The target is a KilAC domain-containing phage antirepressor protein from Morganellaceae, or possibly one domain of it.

Target sequence: MKPHKSKHLNELATQKALCITDAAKSLQMKPKAIFSWLQGHDWIYRRIGGKSWVGYQDKIKQDLIKHKVTVVARNDGSEKLTEQVRITPKGLSKLSILVNATC

Starting binder, a nanobody numbered sequentially along its chain: EVQLVESGGGLVQTGDSLRLSCAASGSISSFLEVAWFRQAPGKQRELVARVYSNGIKEYADFAKVRFTISRDTAKQTVYLQMSSLRPEDTAVYYCAVNKGGRHYWGQGTQVTVSS

Modelled complex:
Amino acid sequence: MKPHKSKHLNELATQKALCITDAAKSLQMKPKAIFSWLQGHDWIYRRIGGKSWVGYQDKIKQDLIKHKVTVVARNDGSEKLTEQVRITPKGLSKLSILVNATC
Amino acid sequence: EVQLVESGGGLVQTGDSLRLSCAASGSISSFLEVAWFRQAPGKQRELVARVYSNGIKEYADFAKVRFTISRDTAKQTVYLQMSSLRPEDTAVYYCAVNKGGRHYWGQGTQVTVSS
């Protein structure tokens, strides 16, 4: 029985997913560059008729991307979903490796 | 490159039904999403309905009861069935698809609902 658990894994589990702009800061990339990279490598795409980004399903299943979802109630009792793409800690680590490898 | 051709628009009376068609030049099963939008004079373009590649559908509040989006993958065609039409549904209706992260739009078809 090992007496120590990996503190590194616990810290990764408690880290919050970053919006794409903050992920760019962490990677020392310009925001335009990270959006272009994510779009070009099938991590994100734009929803039709809107400016919002959506993560590809396989990237969500791999826990590389998640969405922050906000539900806004309307006056008629209906609901509207608002979504924002976030880069998970696992996604940020993988992205750091991948963007440096293409240099 | 995806080409989209809408058809089925026209002048109808309040309460009528109308089926819009959107013929696509490629396999619609490969699209990430397919949608119908509309734009009335003096208003911003708004979502009517969309369907994602996994079959999940989203409708605008005004469309939830009266409109149905569907796909026919054998004919590479997307449909919008509209019922109980009202004058406020008067607009140009656009078909749109997302293939590979790129958006493609048709030229639109006019729907006019008279009172």

The site of interest spans the target's Y45–R46 strand, neighbouring loops, and helical residues Q39, G40 and Q57. Every structure and outcome here is computed, and none has been tested experimentally. The starting nanobody, which has no reliable pose, serves as the current lead.

The first trial, E33M+N98F, puts hydrophobic side chains in CDR1 and CDR3, where no contacts can yet be assigned. With these in place, the binder is predicted to bind worse. Its pose remains uncertain, leaving no structural explanation.

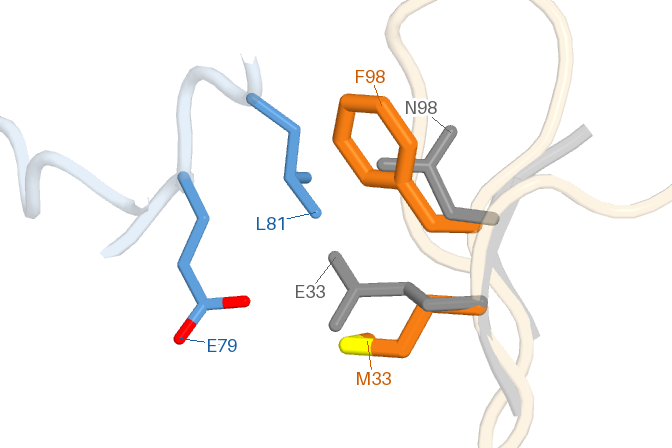
E33M+N98F near target E79 and L81, with the old binder overlaid on the new pose (old side chains gray, new orange, target residues blue). Only one of the repeated predictions is pictured each time, with dashes for its possible hydrogen bonds; only those that persist from model to model count as bonds in the text.

V97A+G100R changes two CDR3 residues, also without known contacts. This variant is a stronger predicted binder and becomes the current lead. A pose emerges in which A97 grazes the target's I48 and R100 its Y56, though such light contacts hardly explain the gain.

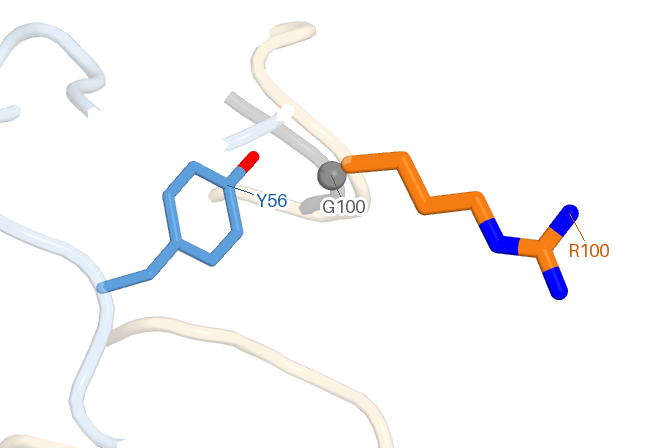
G100R beside target Y56.

In V34L+N98S, the old CDR1 valine brushes target I48, while the asparagine packs against I48 and hydrogen-bonds to the target's R46 backbone. The modelled interaction is essentially unaffected, so the lead stands. L34 makes no steady contact and S98 keeps only the packing, suggesting that the hydrogen bond is dispensable.

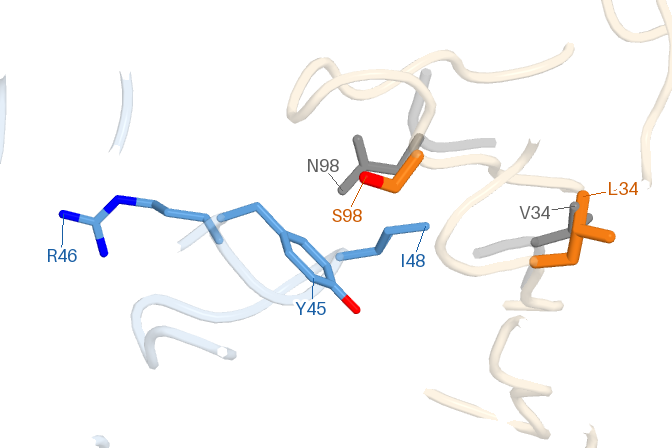
V34L+N98S with target Y45, R46 and I48.

R50D+N98E replaces that same asparagine and CDR2's R50, which lies against target R47 despite their like charges and hydrogen-bonds to the target's I48 backbone. In the model, the variant falls far short of the current lead. No dependable pose remains; placing a charge against hydrophobic I48 may be part of the cost.

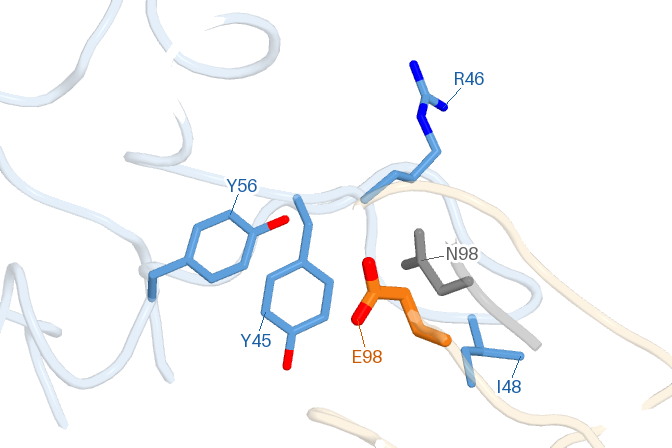
N98E with target Y45, R46, I48 and Y56.

Y52E+N98A changes N98 again, along with a CDR2 tyrosine that hydrogen-bonds to target R47. Modelling suggests a large gain in affinity, and both replacements are carried forward. E52 forms a salt bridge with R47, and A98 packs against target Y45 and I48. The binder's E33 gives up its R47 packing and its bond to the I48 backbone, but now packs and hydrogen-bonds with Y45 and salt-bridges to R47, as the binder's E58 ceases to. Charge pairing and a closer fit could both contribute.

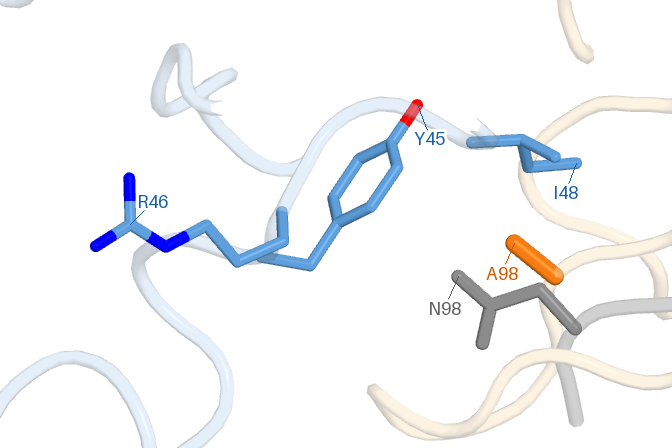
N98A with target Y45, R46 and I48.

A98L+R100T enlarges the alanine resting on target Y45 and I48 and shortens the arginine skimming target D42 and Y56. This binder is predicted to engage far less tightly. The new residues keep the same partners, but binder E33 trades Y45 for the I48 backbone, and binder N54 loses a hydrogen bond to target Q57. Leucine may be crowding its neighbours.

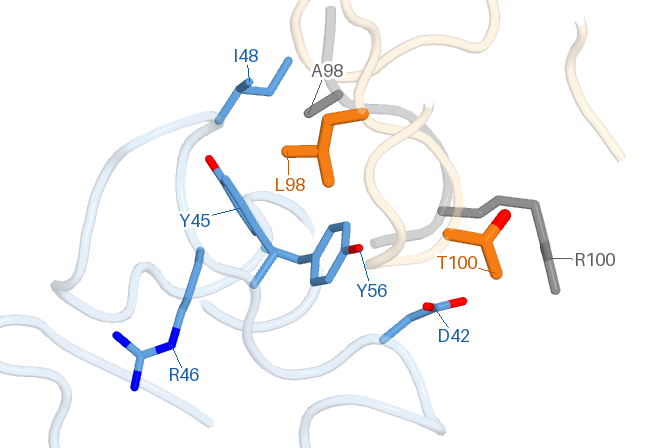
A98L+R100T with target D42, Y45, I48 and Y56.

L32Y+E33L alters CDR1, where L32 lies against target Y45 and Y56, and E33 engages Y45, R47 and I48. With these replacements, predicted binding is about the same, and the lead is kept. The pose, however, changes: Y32 contacts target V54, Q57, I60, H67 and E83, hydrogen-bonding to the last, while L33 meets target V69. This result therefore says little about what the original arrangement tolerates.

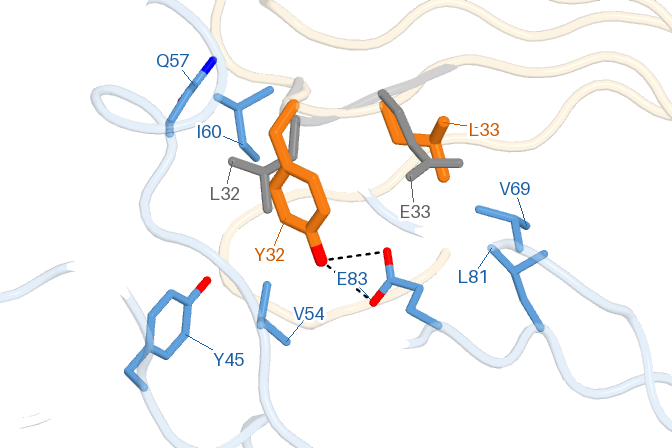
L32Y+E33L with target V54, Q57, V69 and E83, the old binder overlaid on the new pose.

E33V+R50Y replaces two residues that contact target R47, the glutamate through a salt bridge and the arginine through packing. The variant is a much weaker predicted binder. It has no reliable pose, perhaps because valine cannot supply the glutamate's polar bonds, although the tyrosine may also interfere.

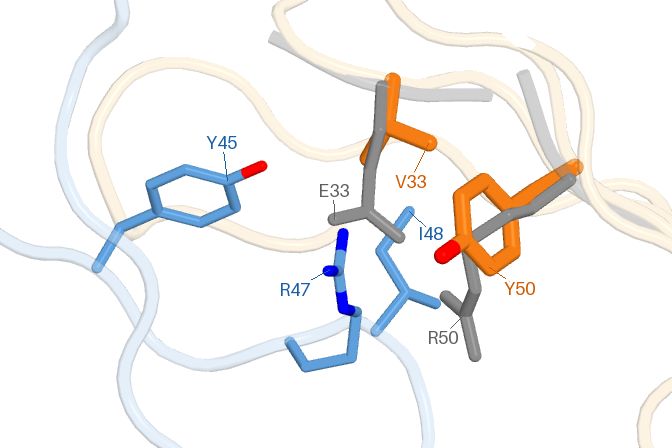
E33V+R50Y overlaid on the earlier pose, with target Y45, R47 and I48.

I56E+A98N changes a CDR2 isoleucine with no steady contact and the alanine against target Y45 and I48. The computed interaction suffers, and the lead stays. E56 finds no partner, while N98 regains the target's R46 backbone, but both it and binder E33 lose Y45, with E33 returning to the I48 backbone. Alanine seems to leave better room for E33 to reach Y45.

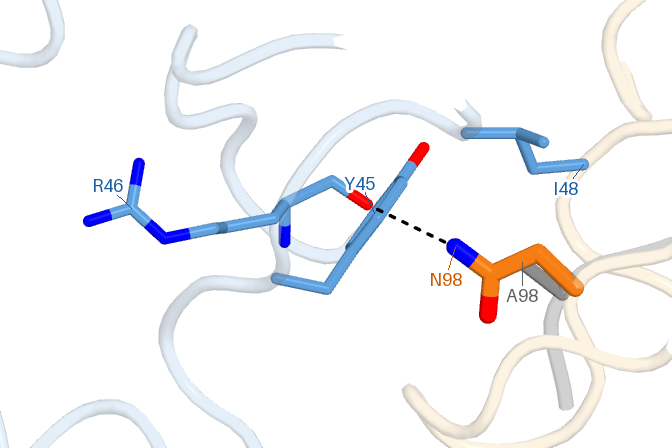
A98N with target Y45, R46 and I48.

L32W+N54Y puts aromatics in place of the leucine on target Y45 and Y56 and the CDR2 asparagine that packs and hydrogen-bonds with target Q57. The variant is predicted to underperform the current lead by a wide margin. W32 retains only Y56, and Y54 lies against target Q57 and D58 without the hydrogen bond. Added bulk apparently cannot make up for those losses.

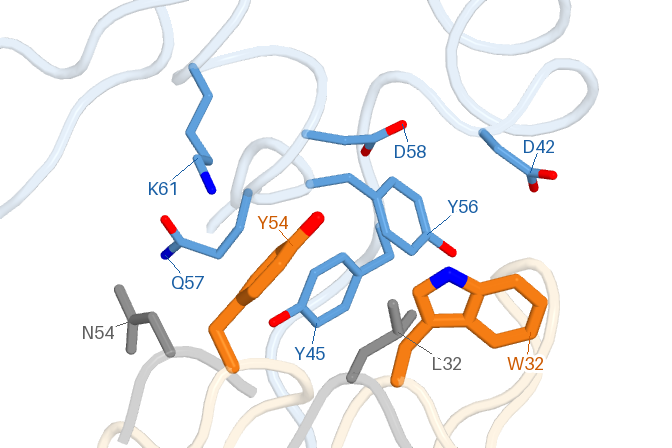
L32W+N54Y with target Y45, Y56, Q57 and D58.

R100L+H103F replaces the arginine near target D42 and Y56, plus a CDR3 histidine that packs against target R46 and I48 and hydrogen-bonds to the R46 backbone. Modelling indicates a large loss of affinity. The pose becomes uncertain, possibly because neither new side chain can hydrogen-bond.

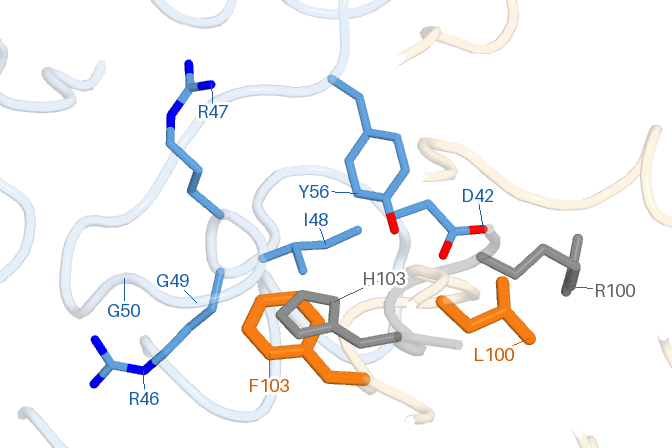
R100L+H103F with target D42, R46, I48 and Y56.

L32F+H103W enlarges that histidine and the leucine against target Y45 and Y56. The resulting binder is expected to hold the target far less tightly. Again there is no trustworthy pose; either larger ring might be too bulky for its place.

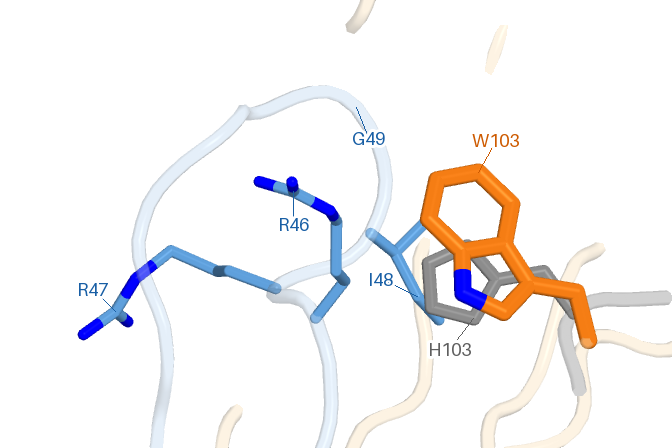
H103W with target R46, R47, I48 and G49.

G101I adds a side chain to a CDR3 glycine whose backbone hydrogen-bonds to target Y56. With this single replacement, the binder is predicted to bind better and becomes the current lead. I101 packs against target Q39 instead, binder R100 gains a salt bridge to target D42 and a hydrogen bond to the G40 backbone, and binder E33 recovers the I48 backbone. Isoleucine probably helps both by packing and by settling the loop so that R100 reaches its partners.

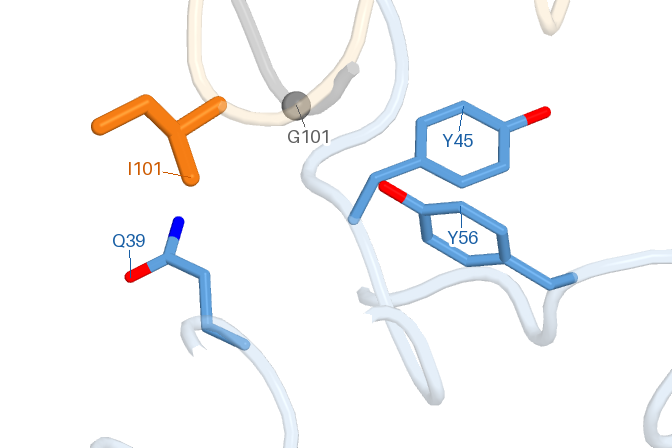
G101I with target Q39, Y45 and Y56.

L32I+I101G changes the leucine on target Y45 and Y56 and removes the side chain on target Q39. This variant is a far weaker binder in the prediction. I32 keeps leucine's partners, G101 returns to Y56, and binder W105 picks up target G49, but the bonds just gained by R100 and E33 disappear. The reversion likely explains part of the loss.

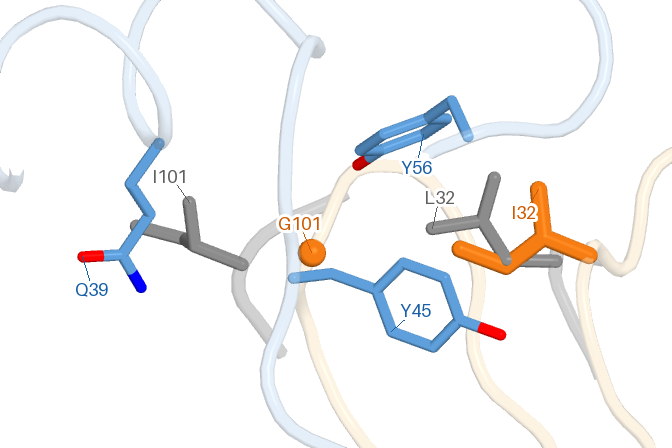
L32I+I101G with target Q39, Y45 and Y56.

R50P+N54D replaces the arginine against target R47 and the asparagine bonded to target Q57. The predicted interaction suffers badly. No convincing pose survives: proline may distort the binder's strand, and aspartate lacks asparagine's hydrogen-bond donor.

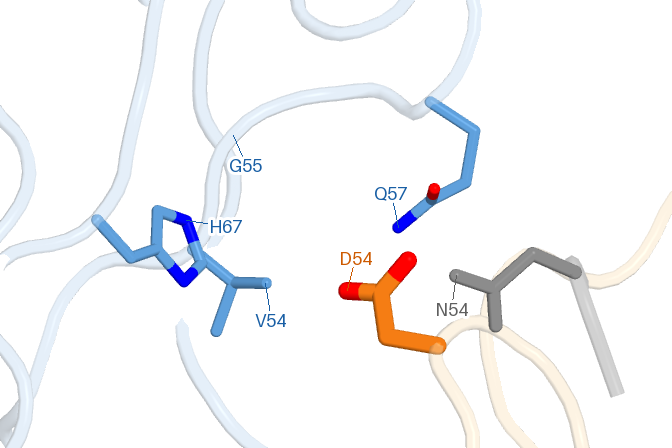
N54D overlaid on the earlier pose, with target V54, G55, Q57 and H67.

E33V+I101Y changes the glutamate engaging target Y45, R47 and I48 and the isoleucine on target Q39. The variant appears, in the model, to trail the current lead by far. As with the earlier E33V pairing, the pose is unresolved, which casts suspicion on valine without isolating it.

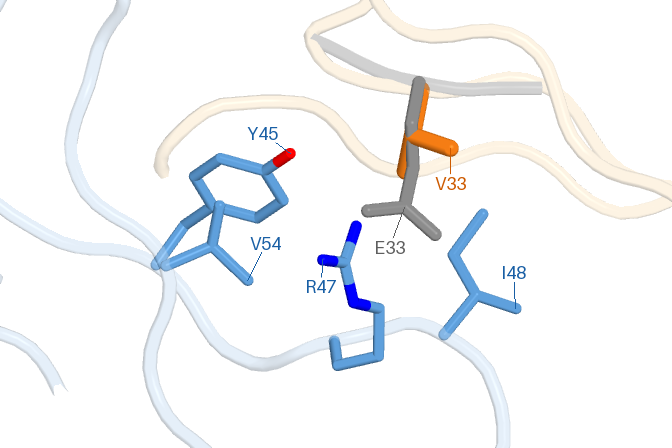
E33V overlaid on the earlier pose, with target Y45, R47 and I48.

N54G+I101G removes the side chains touching target Q57 and Q39. Modelling suggests that the binder loses affinity, so the lead is unchanged. G54 only grazes Q57, G101 only grazes target Y56, and binder R100 loses the target's G40 backbone, consistent with I101 supporting its neighbour.

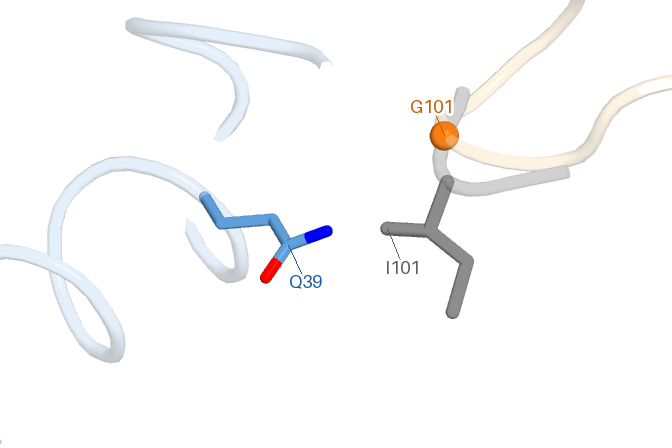
I101G beside target Q39.

The best design overall carries Y52E+V97A+N98A+G100R+G101I. It is predicted to bind far better than the start, with moderate confidence in its interface.

Final sequence: EVQLVESGGGLVQTGDSLRLSCAASGSISSFLEVAWFRQAPGKQRELVARVESNGIKEYADFAKVRFTISRDTAKQTVYLQMSSLRPEDTAVYYCAAAKRIRHYWGQGTQVTVSS

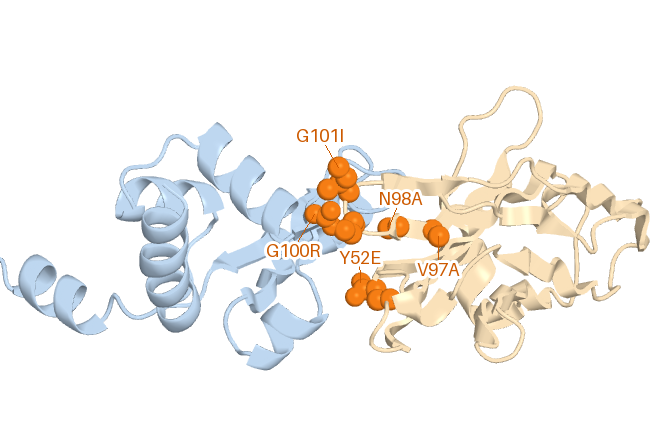
The final complex, with the target pale blue, the binder pale orange and the changed side chains as orange spheres.

The predictions favor a binder that surrounds the target's I48 with F37, A96, A98, H103 and W105, and meets the target's R47 with glutamates at 33 and 52. A small residue at 98 seems to let E33 reach target Y45 as well. Around this core, they favor leucine at 32 against target Y45 and Y56, asparagine at 54 for Q57, histidine at 103 for the R46 backbone, and arginine at 100 for D42 and G40. Isoleucine at 101, against target Q39, is the only replacement whose predicted benefit is isolated.

The cautions come from paired replacements and are less certain. The predictions disfavor bulky or charged residues at 98, valine at 33, larger aromatics at 103, loss of the asparagine at 54, and glycine at 101. They also favor keeping the binder's R50: despite its like charge beside target R47, every variant replacing it fares far worse.